# Shaping a minibinder against a DNA alkylation repair protein

The target, a DNA alkylation repair protein from Eubacteriales (possibly a single domain): MAEAFTYTGYNCIENYLNSVSEEAFAGFQRKLIPGEEKILGVRTPKLRALAKKLAGGSWRRYIAEAEDRSMEETMLQGFVIAYAEMELPERLGFVASFVPKIKSWAVCDTFCPTLKSFGKNRKAVFTFLKPYFKSKEEFSVRFAVITLMDYFICDEYIDRVFNLLDSVRHSGYYVKMAVAWAVSMCFVKFPEKTYAYFGSNALDDFTYNKALQKITESYRVSGEDKAKIRSMKRPRASSGSKA

The starting minibinder, 72 residues long: MKPKTFEEAEELFEEAQKEAFKLYKRIQERLASLSDEELREEFRKELKELRDKYGSASEGYFDALEYFIENQ

Computed backbone of the complex, before any changes:
């Protein structure tokens, strides 16, 4: 079915997605992916395979005609933007138009690592990302944090990565968890700099402690480092505030 | 285990997703008792085991499960 796919307009996308959707899977996804109005239940490998076929054909027509009637339709657009051959300035334009459509952690977390070209021109991408760290939209901020984590934990950028992560003020759960995740990945590659960061930062206590927790859950962290990290937890603030 | 290819990463993600579904189903079966702190702590331990086994392969699903455990 997917091997013979030919794009002929929006209806062929809708028909294909419905033909490979799994209601039981959709039911499960709806419970763990908040914020999506409609989930069809299409497995990510099928979406990626379709996106690669679209990206190799008349993908500009596809993007112009695409709808956002389900999570999978939005995911598909993101994958095509990531896979299609185009120069970075044009790709950044499509990404800027796409980011406001990200309504869940699932769309965000599958989209960001697919943007492999972002690792090839970090300067332009870094400038592009900076405004998103101040967005009021939860998943625009998560997009920025996850993209920073995916492509910028390296010698040249690590200090600026800490500065940007430390600047995040959005209170959304999926923003705080993304920041904690990103800091934990900084620790894996730059443990000494991350230790220094833990000694002087502006993270709220929830995000700080969650970053420590994610470090202790990593296979790539030594037992000695895990023990030190556990000793650095901040205590709960006021006792009885929940009583 | 850290995957070495994008394909291996996708396979690990799919397996992590299946395990998250299984844990969610077990929580749902005991939802009426979830206010019991001892039962809630047992689910936290199960989630920690999944995070340890799968690492960052499915942070989104595991973070969503954590929210569900803490807010039911």
């Amino acid at each position: 079915m997917a091997e013979a796919f030919t794009y002929t307009g929006y209806n062929c996308i809708e028909n294909y997605l419905n033909s490979v959707s799994e209601e039981a899977f959709a039911g499960f996804q709806r419970k763990l992916i908040p914020g999506e109005e409609k989930i069809l239940g299409v497995r990510t490998p099928k979406l990626r395979a379709l996106a690669k076929k679209l990206a190799g054909g008349s993908w500009r027509r596809y993007i112009a005609e695409a709808e956002d009637r389900s999570m999978e339709e939005t995911m598909l657009q993101g994958f095509v933007i990531a896979y299609a051959e185009m120069e970075l300035p044009e790709r950044l334009g499509f990404v800027a138009s796409f980011v406001p459509k990200i309504k869940s952690w699932a769309v965000c977390d599958t989209f960001c690592p697919t943007l492999k070209s972002f690792g090839k021109n970090r300067k332009a991408v870094f400038t592009f990302l900076k405004p998103y760290f101040k967005s009021k939209e939860e998943f625009s901020v998560r997009f920025a944090v996850i993209t920073l984590m995916d492509y910028f934990i390296c010698d040249e950028y690590i200090d600026r990565v800490f500065n940007l992560l430390d600047s995040v003020r959005h209170s959304g759960y999926y923003v705080k968890m993304a920041v904690a995740w990103a800091v934990s990945m900084c620790f894996v590659k730059f443990p000494e700099k991350t230790y220094a960061y833990f000694g002087s930062n502006a993270l709220d206590d929830f995000t700080y402690n969650k970053a420590l927790q994610k470090i202790t859950e990593s296979y790539r962290v030594s037992g000695e480092d895990k023990a030190k990290i556990r000793s650095m937890k901040r205590p709960r603030a006021s006792s009885g505030s929940k009583a | 285990m850290k995957p070495k290819t994008f394909e291996e990463a996708e396979e690990l993600f799919e397996e992590a997703q299946k395990e998250a579904f299984k844990l969610y189903k077990r929580i749902q079966e005991r939802l009426a008792s979830l206010s019991d702190e001892e039962l809630r702590e047992e689910f936290r331990k199960e989630l920690k085991e999944l995070r340890d086994k799968y690492g960052s392969a499915s942070e989104g699903y595991f973070d969503a499960l954590e929210y569900f455990i803490e807010n039911q």

The binder's first helix lies against the target's Phe25, Phe28 and Leu32 and reaches its positively charged Arg43 and Arg48. The second and third helices meet the target around Trp181 and Lys214, and the third also shares the patch at Phe28 and Leu32.

All structures and outcomes here are computed predictions, and none has been measured. Each candidate is made from the current lead, the best design so far, and compared with it.

## Around target Trp181

The first candidate changes Ser56→Gln in the binder's second helix, and predicted affinity rises sharply. Serine rests against target Trp181. The longer glutamine keeps that contact, reaches target Met185 and hydrogen-bonds to target Arg220. The whole binder also shifts, bringing its Glu10 into a salt bridge with target Lys52 and a hydrogen bond with target Tyr83, so the benefit may come partly from repositioning. This becomes the current lead.

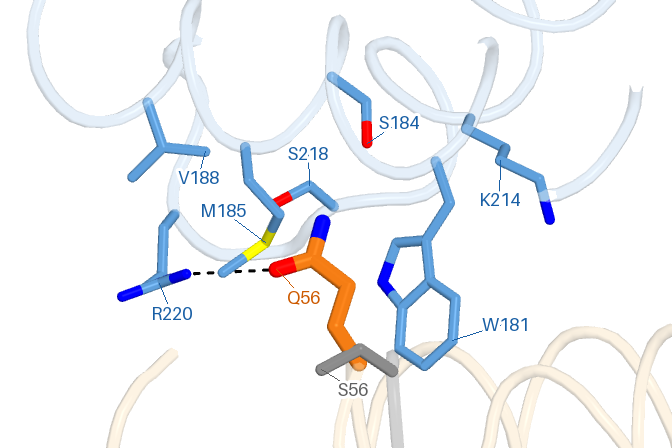
Ser56→Gln, with the old side chain in gray, the new one in orange, and target residues including Trp181, Met185 and Arg220 in blue. Only one of the repeated predictions is pictured each time, with dashes for its possible hydrogen bonds; the text goes by what most predictions agree on, which may be fewer bonds.

## The first helix, from target Phe25 to Arg48

Next come Gln17→His and, near the binder's C-terminus, Phe68→Glu. The candidate ranks far worse. Gln17 had touched target Phe25 and hydrogen-bonded to Thr44, while Phe68 lay against target Lys31 and Leu32. The new binder cannot be placed reliably. A disrupted hydrogen bond or a charge beside leucine could be responsible, but neither change is isolated.

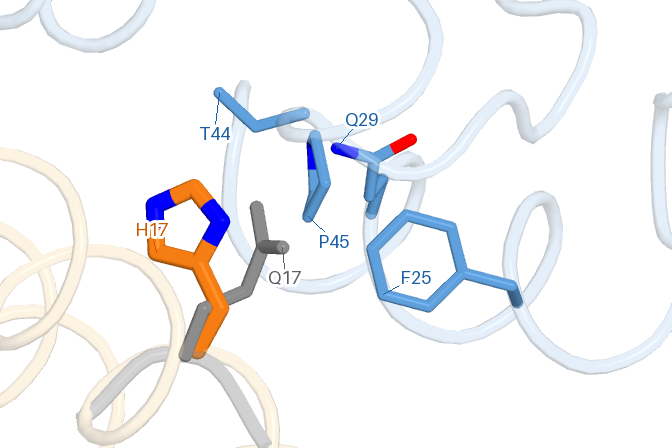
Gln17→His laid onto the earlier design's pose, near target Phe25, Gln29, Thr44 and Pro45.

With Phe21→His in the first helix, predicted binding is much weaker. Phenylalanine nestles among target Ala24, Phe25, Phe28 and Arg43, whereas histidine keeps only Phe28. The smaller, more polar ring probably covers this largely hydrophobic patch poorly. Farther along the helix, binder Glu10 loses its bonds to target Lys52 and Tyr83.

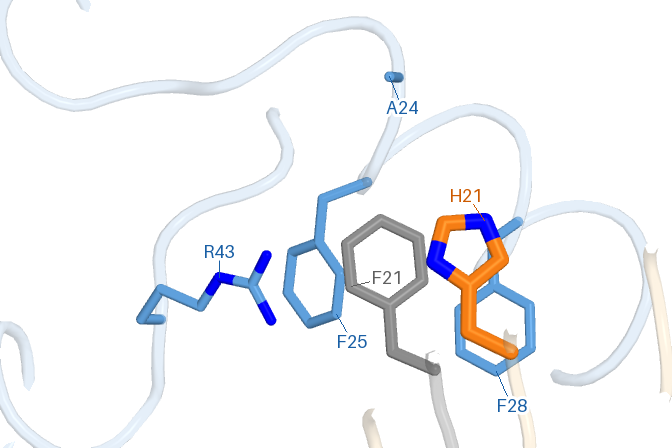
Phe21→His beside target Ala24, Phe25, Phe28 and Arg43.

Pairing Glu14→Gln in the first helix with Gly60→Ala in the third makes predicted affinity fall steeply. Residue 14 still touches target Pro45, but the binder adopts a different pose. Gly60 had grazed target Trp105 and Asp109, and alanine makes no lasting contact. Either the lost charge or the added methyl group might unsettle the fit.

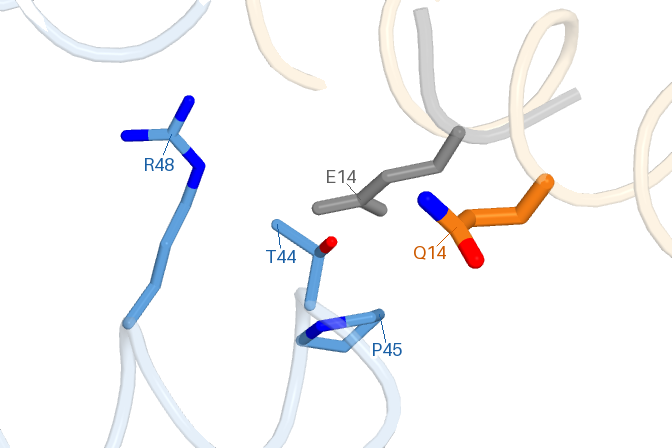
Glu14→Gln with target Thr44, Pro45 and Arg48.

The next candidate combines Glu14→Asp and Gln17→Glu, and predicted affinity increases. Although shorter than glutamate, Asp14 keeps target Pro45 and adds packing and a salt bridge with target Arg48. Glu17 retains the contact with target Phe25 and the hydrogen bond to Thr44, and now bonds to that threonine's backbone too.

Carboxylates suit both jobs, pairing with arginine and accepting backbone hydrogen bonds, though the credit cannot be divided between the changes. Both join Gln56 in the current lead.

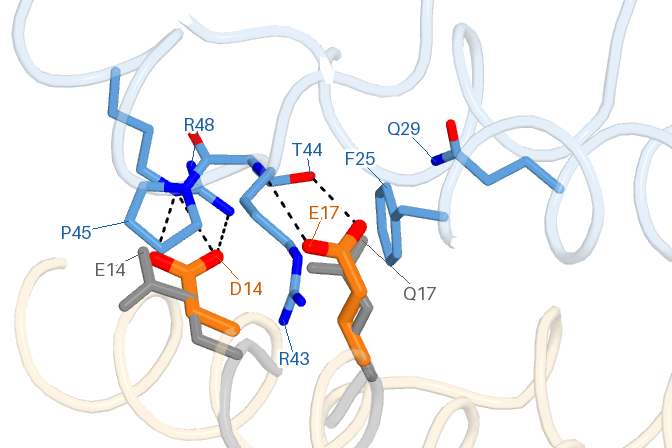
Glu14→Asp and Gln17→Glu near target Phe25, Thr44, Pro45 and Arg48.

## The hydrophobic patch at target Phe28 and Leu32

A candidate carrying Phe21→Tyr and Ala64→Val ranks worse. Tyrosine holds on to target Phe25, Phe28 and Arg43 but loses Ala24, and binder Ala20 comes away from target Phe28. In the third helix, valine touches target Leu32 just as alanine did. Both changes add bulk, and either may disturb a close fit.

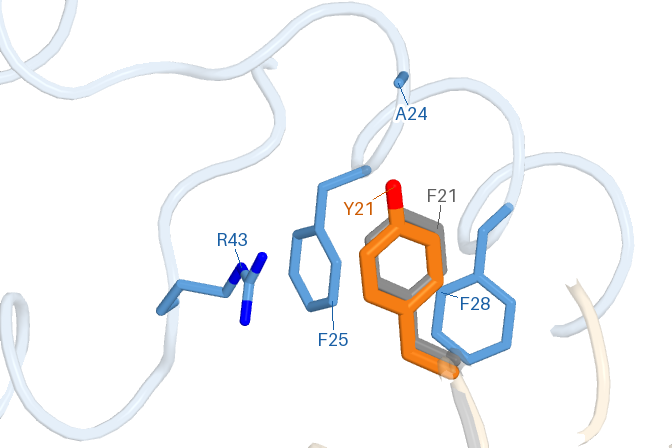
Phe21→Tyr among target Ala24, Phe25, Phe28 and Arg43.

Phe21→Val, on its own, is far inferior by the score. Like histidine, valine reaches only target Phe28, and binder Glu17 also loses its bond to the backbone of target Thr44. Being hydrophobic is apparently not enough here: the patch seems to need the reach and broad face of a phenyl ring.

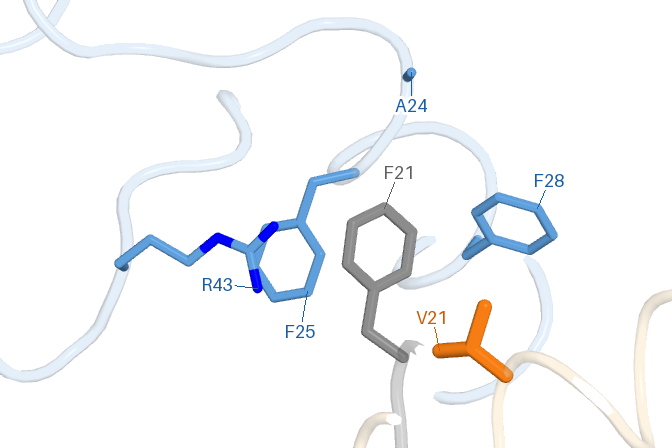
Phe21→Val with target Ala24, Phe25, Phe28 and Arg43.

After Tyr24→Trp and Tyr67→His, predicted binding is about the same. In the first helix, tryptophan lies against target Phe28, Lys31 and Leu32 as tyrosine did, so the larger ring finds no new partner. In the third, Tyr67 had no persistent contact, and histidine only brushes target Tyr173. Neither change is kept.

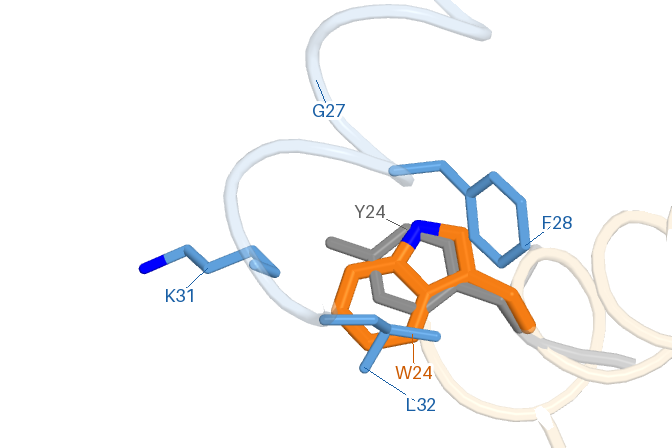
Tyr24→Trp beside target Gly27, Phe28, Lys31 and Leu32.

## Around target Thr44

Combining Phe13→Tyr with Tyr67→His leaves predicted affinity essentially unchanged. Phe13, in the first helix, contacts target Thr44 and Thr110, while tyrosine keeps only Thr110 and gains no hydrogen bond to the target. Position 67 has no settled partner before or after. The current lead stays.

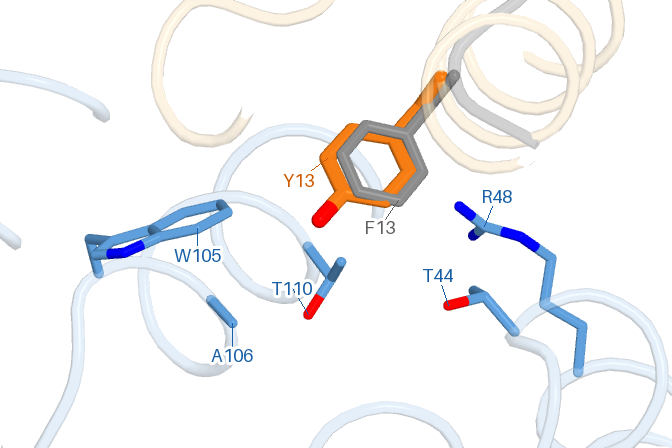
Phe13→Tyr near target Thr44, Arg48, Trp105 and Thr110.

Phe13→Tyr alone also ranks level with the current lead and is not adopted. Again target Thr44 drops away while Thr110 remains, and this time binder Met1 touches target Tyr219. The result suggests that the previous pair was not hiding a gain cancelled by a loss.

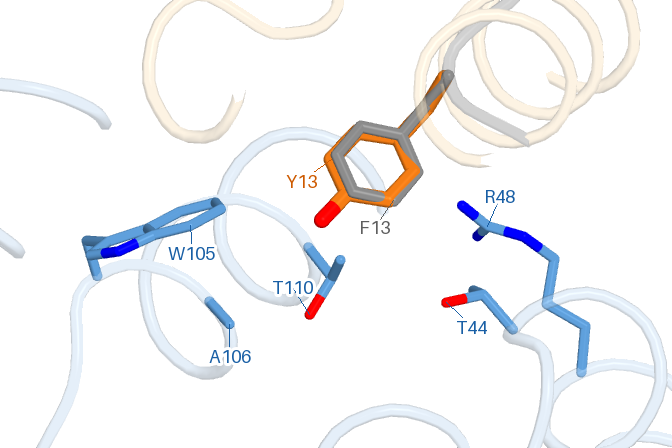
Phe13→Tyr with target residues including Thr44, Ala106 and Thr110.

With Phe13→Trp and Lys18→Tyr, both in the first helix, predicted affinity holds steady. Tryptophan preserves the contacts with target Thr44 and Thr110. Tyr18 leans on target Arg43, where lysine had no stable partner, but binder Phe21 loses that same arginine. This may amount to an even trade, and neither change goes forward.

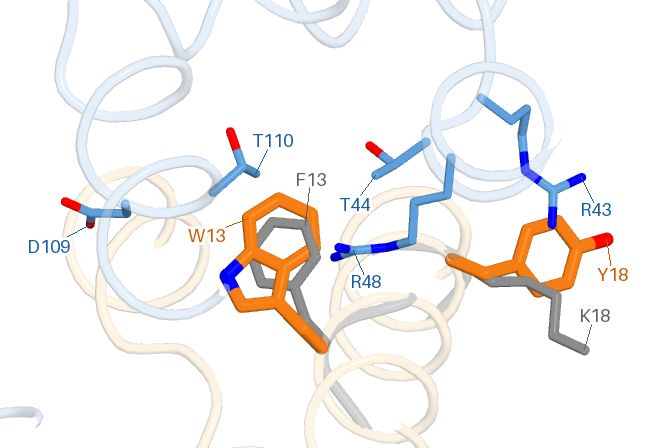
Phe13→Trp and Lys18→Tyr near target Arg43, Thr44 and Thr110.

The next change is Asp14→Val, and predicted affinity decreases. Valine still meets target Pro45 but gives up the packing and salt bridge with target Arg48. Nearby, binder Glu10 loses its salt bridge to target Lys52, and binder Glu17 its backbone bond to target Thr44. This single change suggests that an acid at position 14 supports the surrounding polar network.

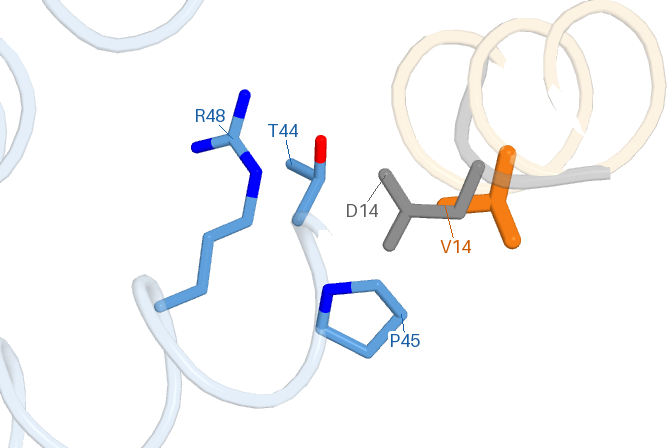
Asp14→Val beside target Thr44, Pro45 and Arg48.

When Glu17→Asp is paired with Arg51→Glu, predicted binding is far weaker. No trustworthy pose emerges, so only the old contacts offer clues. Aspartate may be too short for the hydrogen bonds that Glu17 makes to target Thr44. In the second helix, Arg51 sat near target Lys214 and formed a salt bridge with target Glu217, which glutamate could repel. Either change, or both, may be responsible.

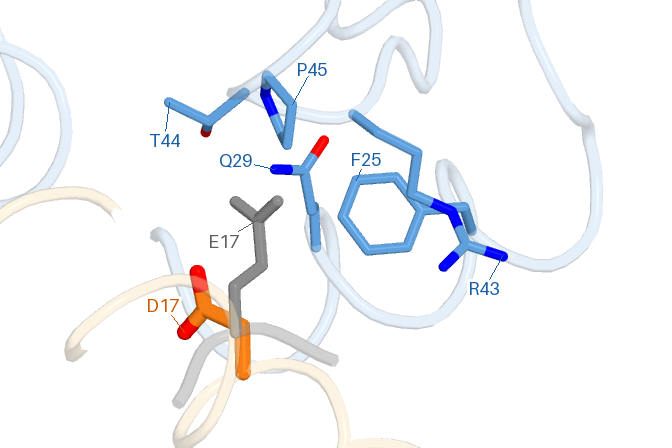
Glu17→Asp laid onto the earlier design's pose, near target Phe25, Arg43 and Thr44.

## Along the second and third helices

Ala20→Ile together with Gln56→Gly ranks about the same and is not retained. In the first helix, isoleucine touches target Phe28 as alanine did. Gln56 only skims target Trp181 in the current lead, and glycine has no lasting contact. The glutamine may matter less in this setting than when it was introduced, or isoleucine may offset its loss.

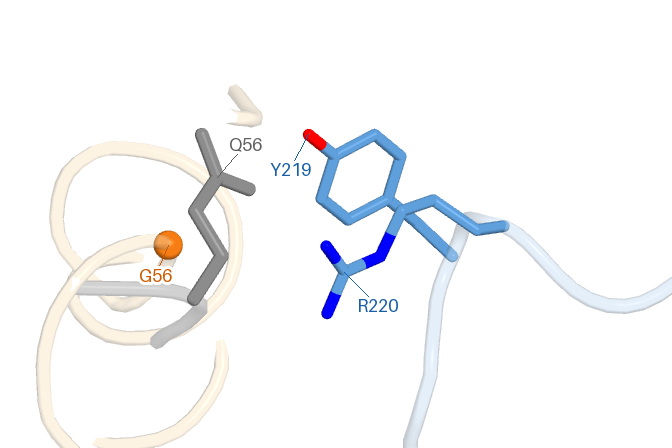
Gln56→Gly with target Tyr219 and Arg220.

Glu66→Leu, in the third helix, makes no clear difference to predicted affinity. Glutamate hydrogen-bonds to target Gln213 but sits close to the negative charge of target Glu217, while leucine makes only glancing contact with Gln213. Losing the bond and relieving the repulsion may roughly cancel. Glu66 stays.

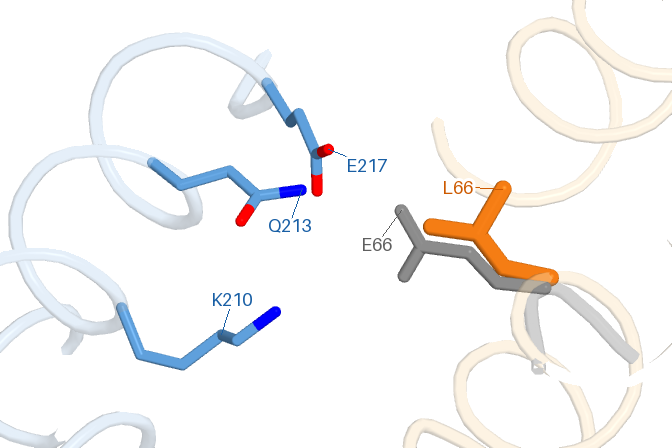
Glu66→Leu near target Lys210, Gln213 and Glu217.

With Tyr67→His by itself, predicted binding is comparable to that of the current lead. Neither ring engages the target consistently, which fits the neutral results of the pairs that included this change. Tyrosine is kept.

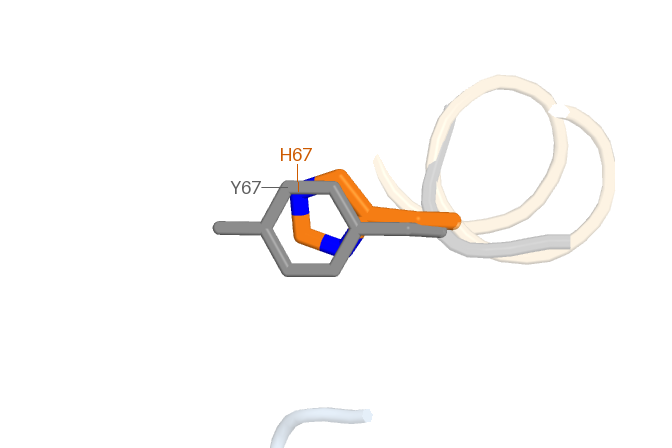
Tyr67→His, with no target residue close enough to be drawn.

## The whole interface

The best design overall carries Ser56→Gln, Glu14→Asp and Gln17→Glu. It ranks far better than the starting design, and its interface is predicted with confidence.

Its sequence: MKPKTFEEAEELFDEAEKEAFKLYKRIQERLASLSDEELREEFRKELKELRDKYGQASEGYFDALEYFIENQ

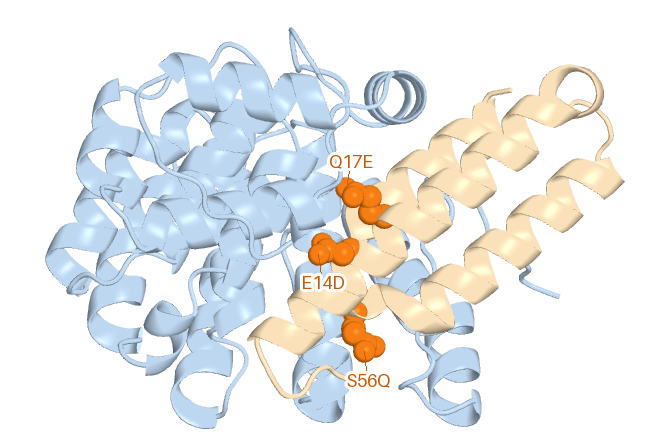
The final complex, with the target in pale blue, the binder in pale orange and the side chains that differ from the start as orange spheres.

The predictions favor a first helix with an acidic stretch followed by an aromatic one. Binder Glu10 and Asp14 pair with target Arg48, Glu10 also reaches target Lys52 and Tyr83, and Glu17 hydrogen-bonds to target Thr44. Binder Phe21 covers the patch around target Phe25 and Phe28, and outranks histidine, valine and, in a paired change, tyrosine. Binder positions 13 and 24 accept the other aromatic rings tried.

On the other helices, glutamine is favored over serine at position 56, although glycine is tolerated alongside Ile20. Binder Tyr61, Ala64 and Leu65 extend the cover over target Phe28 and Leu32, while binder Glu59 and Asp63 pair with target Lys214, and binder Arg51 with target Glu217. None of these supporting residues is tested alone. Positions 66 and 67 tolerate the replacements tried.

The predictions argue most directly against shrinking Phe21 or trading the acid at position 14 for valine. With less certainty, because the changes come in pairs, they also discourage histidine or aspartate at 17, acids at 51 or 68, and extra bulk at 60 or 64. Above all, they favor a phenyl ring on the target's hydrophobic patch, with well-placed acids facing its Thr44 and Arg48.